# Tuning a minibinder against a Flavobacteriaceae phosphatase

The target is a protein-tyrosine-phosphatase from Flavobacteriaceae.

Target sequence: MRGFFIFAEHFKPNVVEKRILFLCTGNYYRSRFAEILFNYLAEKQELPYKAFSKGLRLSKRNKGPLSVYTEDYLTTLDINISGHLRMPIPVSSDDFEYYHQIIAMDEKEHRALMKTYFPAAEDNIEYWSFADDYIEAPAQVLPKLEGKVRNFVAHLKKE

Starting minibinder: MSAYERYQRELYEGQSAFFEAMLEELEAYLRAYRAEHGPGAPPPSKEELRAFYAAFQAKHPELDIQKYYPDDPDYGFNMLLWLARYLSKQMQ

The predicted pose of the binder on its target:
């Protein structure tokens, strides 16, 4: 047992992976899109970042692991989602001290949820402005969110 | 942990257990179905998927997704339909 653990210590990576958390309400559509696209770009560019996503309030109306809007758009980018099939995950209070950076998809929607459920962290996260599908059509939102994620990855590359 | 956080966690754990078991078994079913009927055959019918779902529920009484969705008797089957559509597309 001890020799196995000592052997493992000789394979320390030179770079510590930094964790990014994307939030939306249900962890079904926008935050899943941002997570999957971010990781595709970061892995392709060998950046020391890993994205995750969680929901501020899981919905009983969401059927399955992610929105068909997210699936269809990522398919147009030739991004395979087979490694991303899992049910929406709720954010917990411990998450707000675990991630290098936390980004909520829509300030109008998500600041209110933060104030209600995680008020101590309300002003400690970043907010974007990408509305849910009942406010703005995914065909309009997802190209803008794609651009935002690409610019974010480009910014992190310079660091 | 707040009562809200506990509820959200319990919902996630129930959904995730159900989904993971169904994903594994449905993928195996679809591969066997394709091997039997050939790569050019249509995917399983909705009736065939209902039979699969009934067998899945009988095999896994502990994975009671209806417990979390008392007002939506079709929740588990609709999740299966989503997954069957996706997996069938991946196999083509």
């Amino acid at each position: 047992m001890r020799g196995f653990f000592i052997f493992a210590e000789h394979f320390k990576p030179n770079v510590v992976e930094k964790r990014i958390l994307f939030l939306c309400t249900g962890n079904y559509y926008r935050s899943r899109f941002a997570e999957i696209l971010f990781n595709y770009l970061a892995e392709k560019q060998e950046l020391p970042y890993k994205a995750f996503s969680k929901g501020l309030r899981l919905s009983k109306r969401n059927k399955g692991p992610l929105s068909v809007y997210t699936e269809d758009y990522l398919t147009t980018l030739d991004i395979n989602i087979s490694g991303h099939l899992r049910m929406p995950i709720p954010v917990s209070s411990d998450d707000f001290e675990y991630y290098h950076q936390i980004i909520a998809m829509d300030e109008k929607e998500h600041r209110a949820l933060m104030k209600t459920y995680f008020p101590a962290a309300e002003d400690n996260i970043e907010y974007w402005s990408f509305a849910d599908d009942y406010i703005e059509a995914p065909a309009q939102v997802l190209p803008k969110l794609e651009g935002k994620v690409r610019n974010f990855v480009a910014h992190l590359k310079k660091e | 942990m707040s009562a809200y956080e506990r509820y959200q966690r319990e919902l996630y754990e129930g959904q995730s257990a159900f989904f993971e078991a169904m994903l594994e078994e449905l993928e195996a079913y679809l591969r066997a179905y394709r091997a039997e009927h050939g790569p050019g055959a249509p995917p399983p019918s909705k009736e065939e998927l209902r039979a699969f779902y009934a067998a899945f529920q009988a095999k896994h009484p502990e994975l009671d997704i209806q417990k979390y969705y008392p007002d939506d008797p079709d929740y588990g089957f609709n999740m299966l339909l989503w997954l069957a559509r996706y997996l069938s597309k991946q196999m083509q």

Every structure and binding outcome here comes from computation, not measurement.

## Along the binder's first helix

The first step is Leu11Arg/Tyr12Gln, and predicted affinity improves over the starting design. Binder Leu11 only grazed target Leu58, whereas Arg11 sits near target Lys60, although both are positive. Binder Tyr12 lay against target Pro88, Ile89 and Pro90, and the smaller Gln12 keeps the latter two.

Elsewhere, binder Trp82 gains contact with target Gly64, while binder Tyr4, Tyr7 and Gln8 lose hydrogen bonds. These contacts don't readily explain the gain, and neither mutation can take sole credit. Both carry forward.

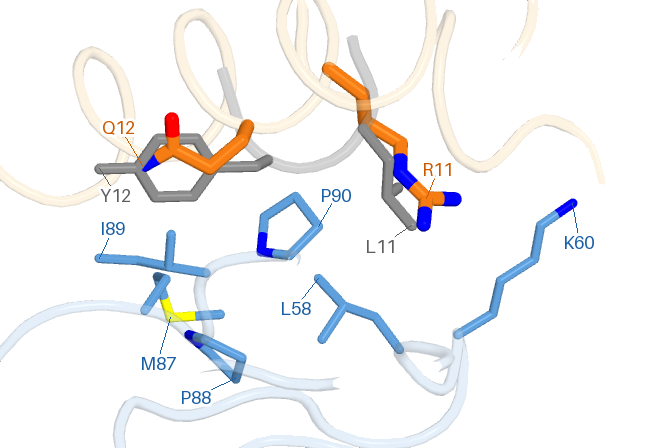
Leu11Arg/Tyr12Gln near target Leu58, Lys60 and Met87 through Pro90, with old side chains in gray, new ones in orange and target residues in blue. These views use one predicted model apiece and draw its polar contacts as dashes; the description keeps to bonds found in a majority of the models.

Next comes Leu23Trp, and modelled binding worsens sharply. Binder Leu23 rests against target Leu85, but with tryptophan there, the binder cannot be placed reliably. The large indole ring may not fit this spot. Leucine stays.

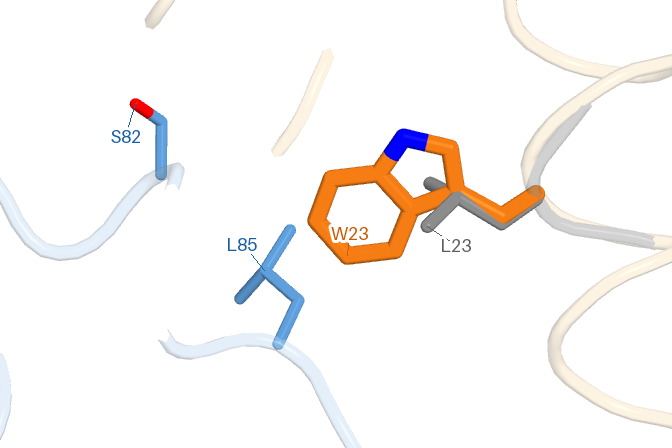
Leu23Trp overlaid on the earlier pose, beside target Ser82 and Leu85.

With Leu23Pro, the computed strength of binding shrinks drastically. Again, no dependable complex emerges to show what becomes of the contact with target Leu85. Proline lacks the backbone hydrogen that a helix uses for hydrogen bonding, so it may distort helix 1. The mutation is dropped.

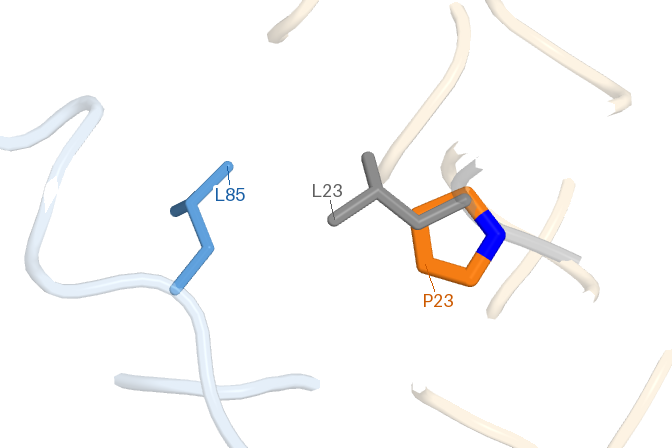
Leu23Pro superimposed on the earlier pose, next to target Leu85.

The Gln8Phe/Phe19Asn variant is predicted to bind far worse than the best design so far. Binder Phe19 spanned target Pro65, Leu85, Arg86 and Met87. The small, polar Asn19 keeps only Leu85, adding a hydrogen bond to its backbone. The whole binder also shifts, and its position 8 leaves target Pro90 for Phe52 and Lys54. Losing the ring at 19 plausibly loosens the interface, though either mutation could be responsible. Neither is kept.

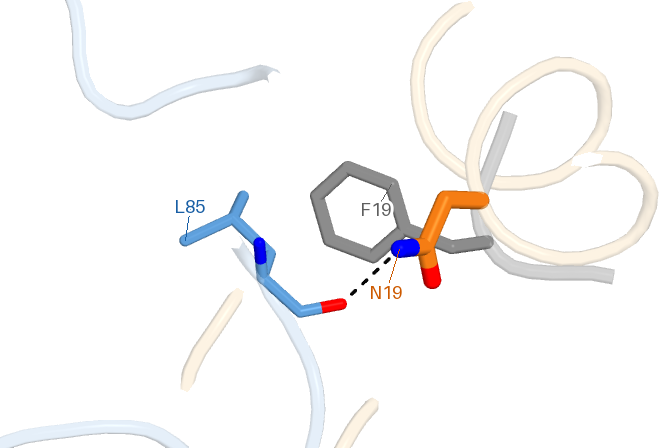
Phe19Asn beside target Leu85, with the old binder overlaid on the new pose.

For Gln15Glu/Met79Arg, the computed verdict on binding is strongly unfavorable. Binder Gln15, on helix 1, and Met79, on helix 3, both leaned on target Met87, and the variant has no trustworthy placement. Surrounding a nonpolar methionine with charges may be costly, because charged groups resist giving up their water. The pair is discarded, with the share of each mutation unknown.

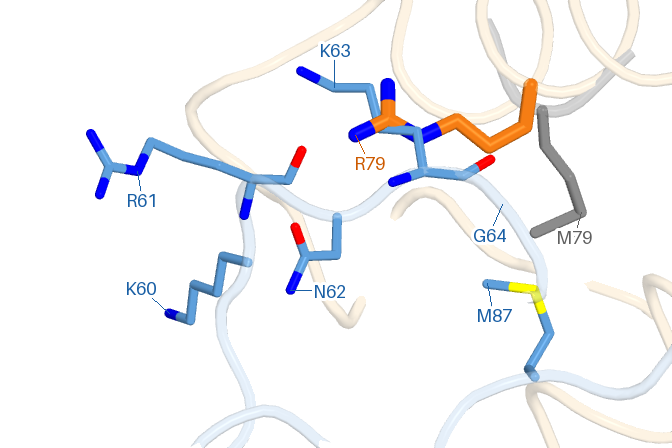
Met79Arg overlaid on the earlier pose, with target Lys60 through Gly64 and Met87.

The affinity of Leu23Lys is expected to rise above that of the best design so far. Binder Lys23 lies against target Leu85 as leucine did, and binder Tyr75 gains packing against target Asn62. Lysine may suit this position because its flexible hydrocarbon stem can cover Leu85 while its charged tip reaches water. It also avoids tryptophan's bulk and proline's strain on a helix. Lys23 carries forward with Arg11 and Gln12.

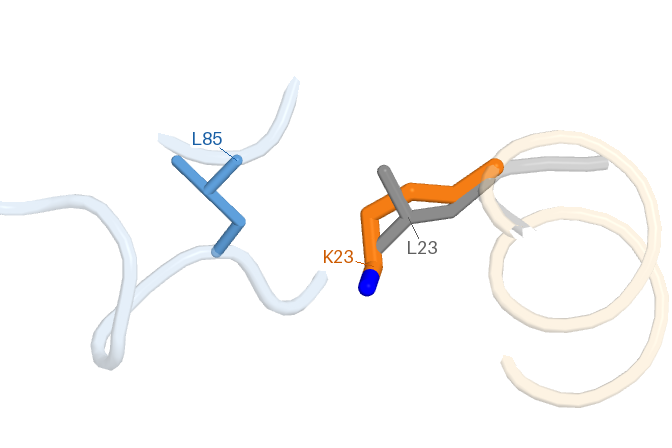
Leu23Lys alongside target Leu85.

For Glu5Lys/Phe19Tyr, predicted affinity declines steeply. Binder Glu5 made hydrogen bonds to the backbone and side chain of target Ser93, and binder Phe19 covered the patch around target Pro65. Lysine cannot accept hydrogen bonds as glutamate does, and tyrosine adds a polar group. Either could matter, but the complex is too uncertain to show new contacts. Both are set aside.

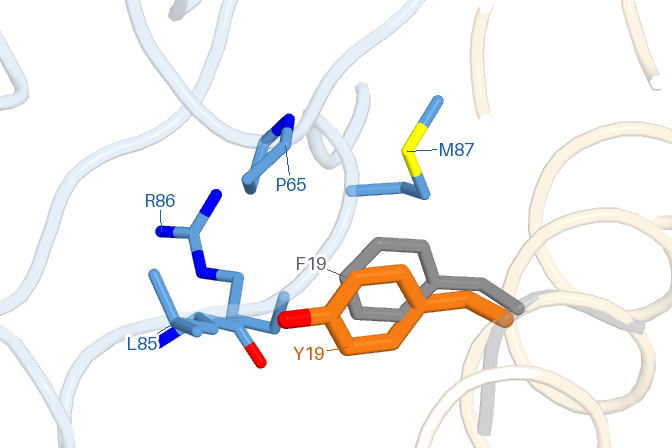
Phe19Tyr placed on the earlier pose, among target Pro65, Leu85, Arg86 and Met87.

The next step is Gln15Ala, and modelled binding holds about steady. Binder Gln15 sat against target Met87, which the shorter alanine hardly reaches. That contact apparently contributes little. The best design so far retains glutamine.

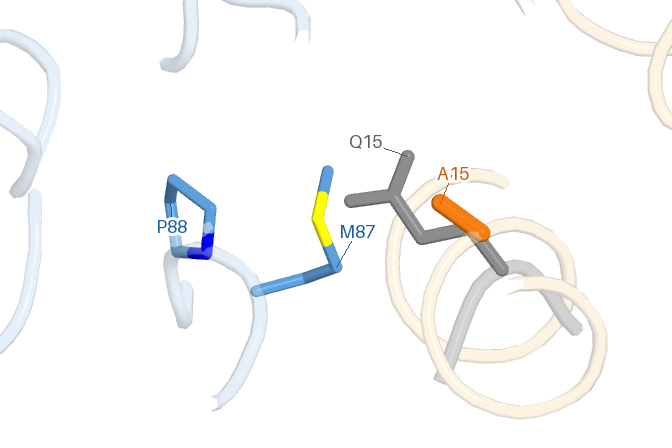
Gln15Ala near target Met87 and Pro88.

With Phe19Tyr alone, the computed strength of binding shrinks. Binder Tyr19 touches the same target residues as phenylalanine, namely Pro65, Leu85, Arg86 and Met87, so lost contacts don't explain it. Perhaps the added hydroxyl is partly buried without a hydrogen-bond partner. Phe19 stays.

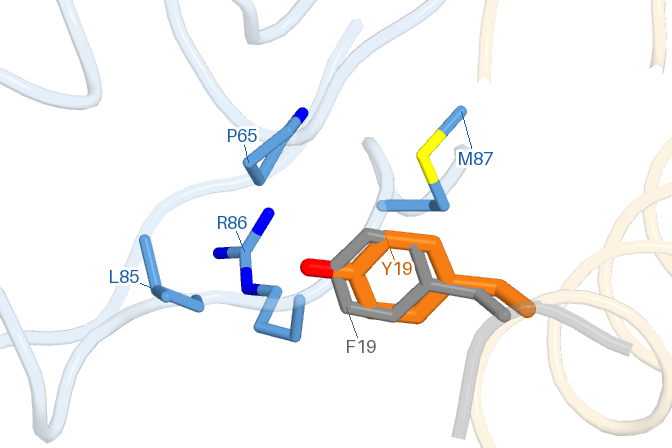
Phe19Tyr among target Pro65, Leu85, Arg86 and Met87.

The Gly14Ala variant is predicted to bind about as well as the best design so far. Neither residue makes lasting contact with the target from this helix 1 position. Alanine generally favors a helix more than glycine does, but no clear benefit shows here, and glycine remains.

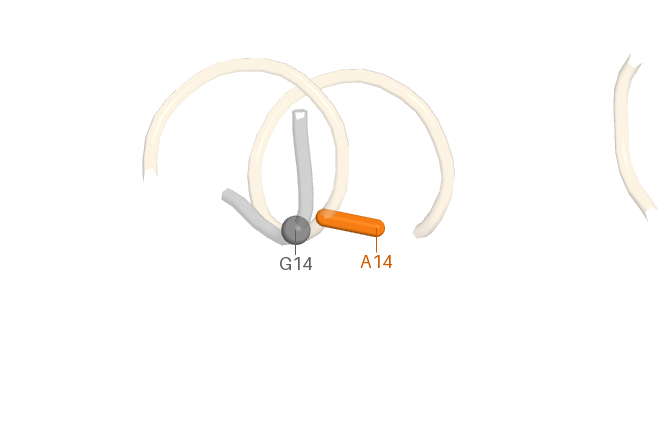
Gly14Ala on the binder, with no target residue close enough to draw.

## Around target Lys60 and Ser93

Looking at Tyr69Pro, the predicted effect on binding is unfavorable. Tyr69, in a binder loop, lay against target Lys60, while Pro69 finds no consistent partner. Binder Arg11 also loses its proximity to target Lys60, and binder Gln15 its contact with target Met87. The aromatic ring probably gives the lysine's stem a surface that proline cannot supply. Tyrosine is retained.

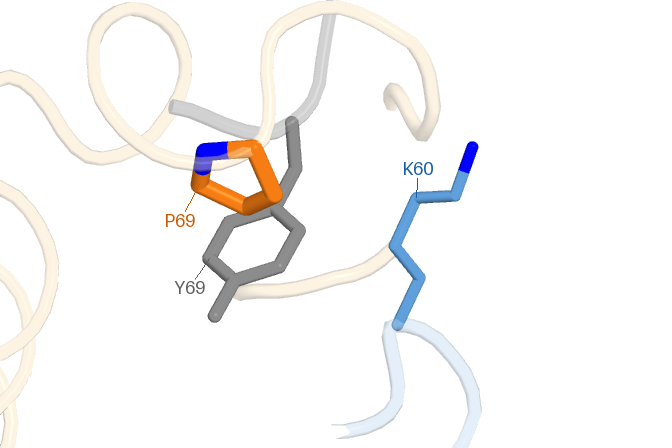
Tyr69Pro beside target Lys60.

The affinity of Glu5His is expected to sink far below that of the best design so far. Near the start of helix 1, binder His5 settles against target Phe118 and gives up glutamate's hydrogen bonds to target Ser93. Farther away, binder Phe19 and Tyr75 lose packing against target Arg86 and Asn62, respectively. The Ser93 bonds look like an anchor, which would also fit the earlier result with Glu5Lys/Phe19Tyr. Glu5 stays.

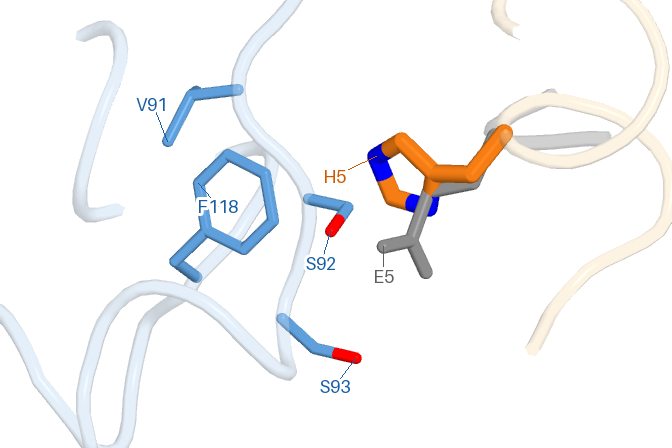
Glu5His near target Val91, Ser92, Ser93 and Phe118.

For Tyr7Glu, computed affinity holds roughly steady. By now binder Tyr7 only brushes target Lys60, and Glu7 makes no stable target contact despite its complementary charge. There seems to be little to lose here, and the mutation is not adopted.

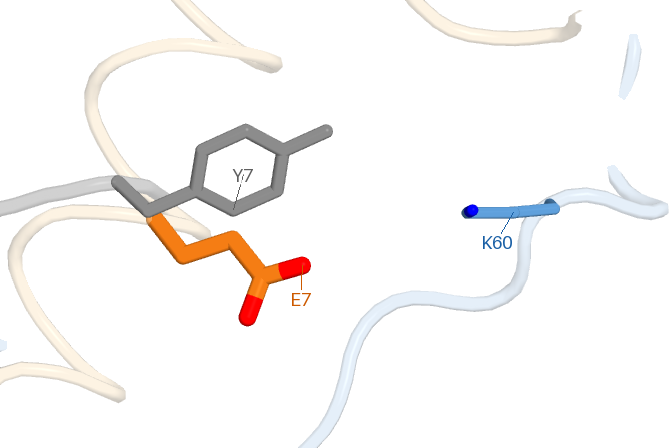
Tyr7Glu with target Lys60.

Then comes Tyr69Asp/Gln90Tyr, and modelled binding worsens. Binder Asp69 still touches target Lys60 and adds salt bridges to it and to Lys63. On helix 3, binder position 90 trades a glancing contact with target Asn80 for equally faint ones with Glu71 and Thr75. Meanwhile, binder Gln15 and Tyr75 lose packing against target Met87 and Asn62, respectively. The salt bridges may not repay the loss of the ring, although Tyr90 could also contribute. Neither mutation is kept.

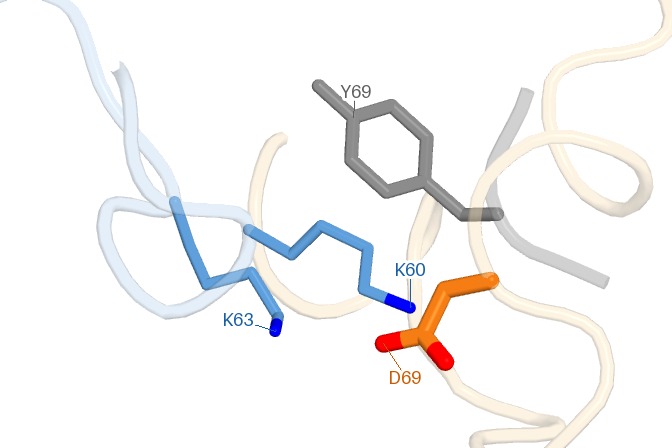
Tyr69Asp near target Lys60 and Lys63.

With Arg11Asp, the predicted strength of binding shrinks greatly. Binder Arg11 lay against target Lys60 despite their like charges, and Asp11 replaces that packing with a salt bridge. Other contacts slip: binder Gln15 leaves target Met87, binder Tyr75 loses its hydrogen bond to target Asn62, and binder Lys23 swaps packing against target Leu85 for a hydrogen bond to its backbone.

Arginine's long side chain may matter more than charge matching, and aspartate is also a poor helix former. Arg11 remains.

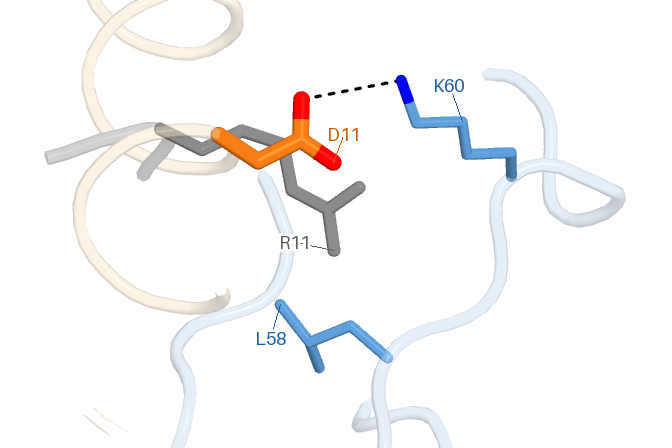
Arg11Asp beside target Leu58 and Lys60.

## The whole interface

The best design overall is Leu11Arg/Tyr12Gln/Leu23Lys. It is predicted to bind far better than the start, and its interface is modelled with confidence.

Final sequence: MSAYERYQRERQEGQSAFFEAMKEELEAYLRAYRAEHGPGAPPPSKEELRAFYAAFQAKHPELDIQKYYPDDPDYGFNMLLWLARYLSKQMQ

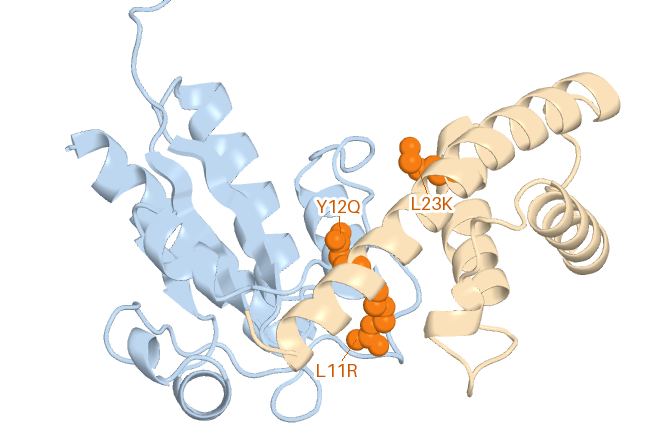
The final complex, with the target in pale blue, the binder in pale orange and the side chains changed by Leu11Arg/Tyr12Gln/Leu23Lys as orange spheres.

Much of the modelled interface comes from helix 3 and the loop before it. Binder Trp82 and Tyr86 flank target Leu85 and form hydrogen bonds to the target's backbone, while binder Met79 covers target Met87. Binder Asp72, Tyr75 and Asn78 gather around target Lys63, and binder Arg85 and Lys89 form salt bridges with target Glu71. None was mutated alone, so their importance is inferred from their contacts.

Elsewhere on the binder, the predictions favor glutamate at 5 to bond with target Ser93, a nonpolar phenylalanine ring at 19, and a flexible lysine at 23 beside target Leu85. Around target Lys60 they favor side chains with surface to pack, namely Tyr69 and Arg11, the latter introduced together with Gln12. Binder positions 7, 14 and 15 tolerate the single mutations tried.

The predictions argue against histidine at 5, an added hydroxyl at 19, tryptophan at 23, and proline at 23 or 69. More tentatively, they disfavor charges around target Met87. They also discourage trading packing for a salt bridge to target Lys60, since both variants that do so are predicted to bind worse.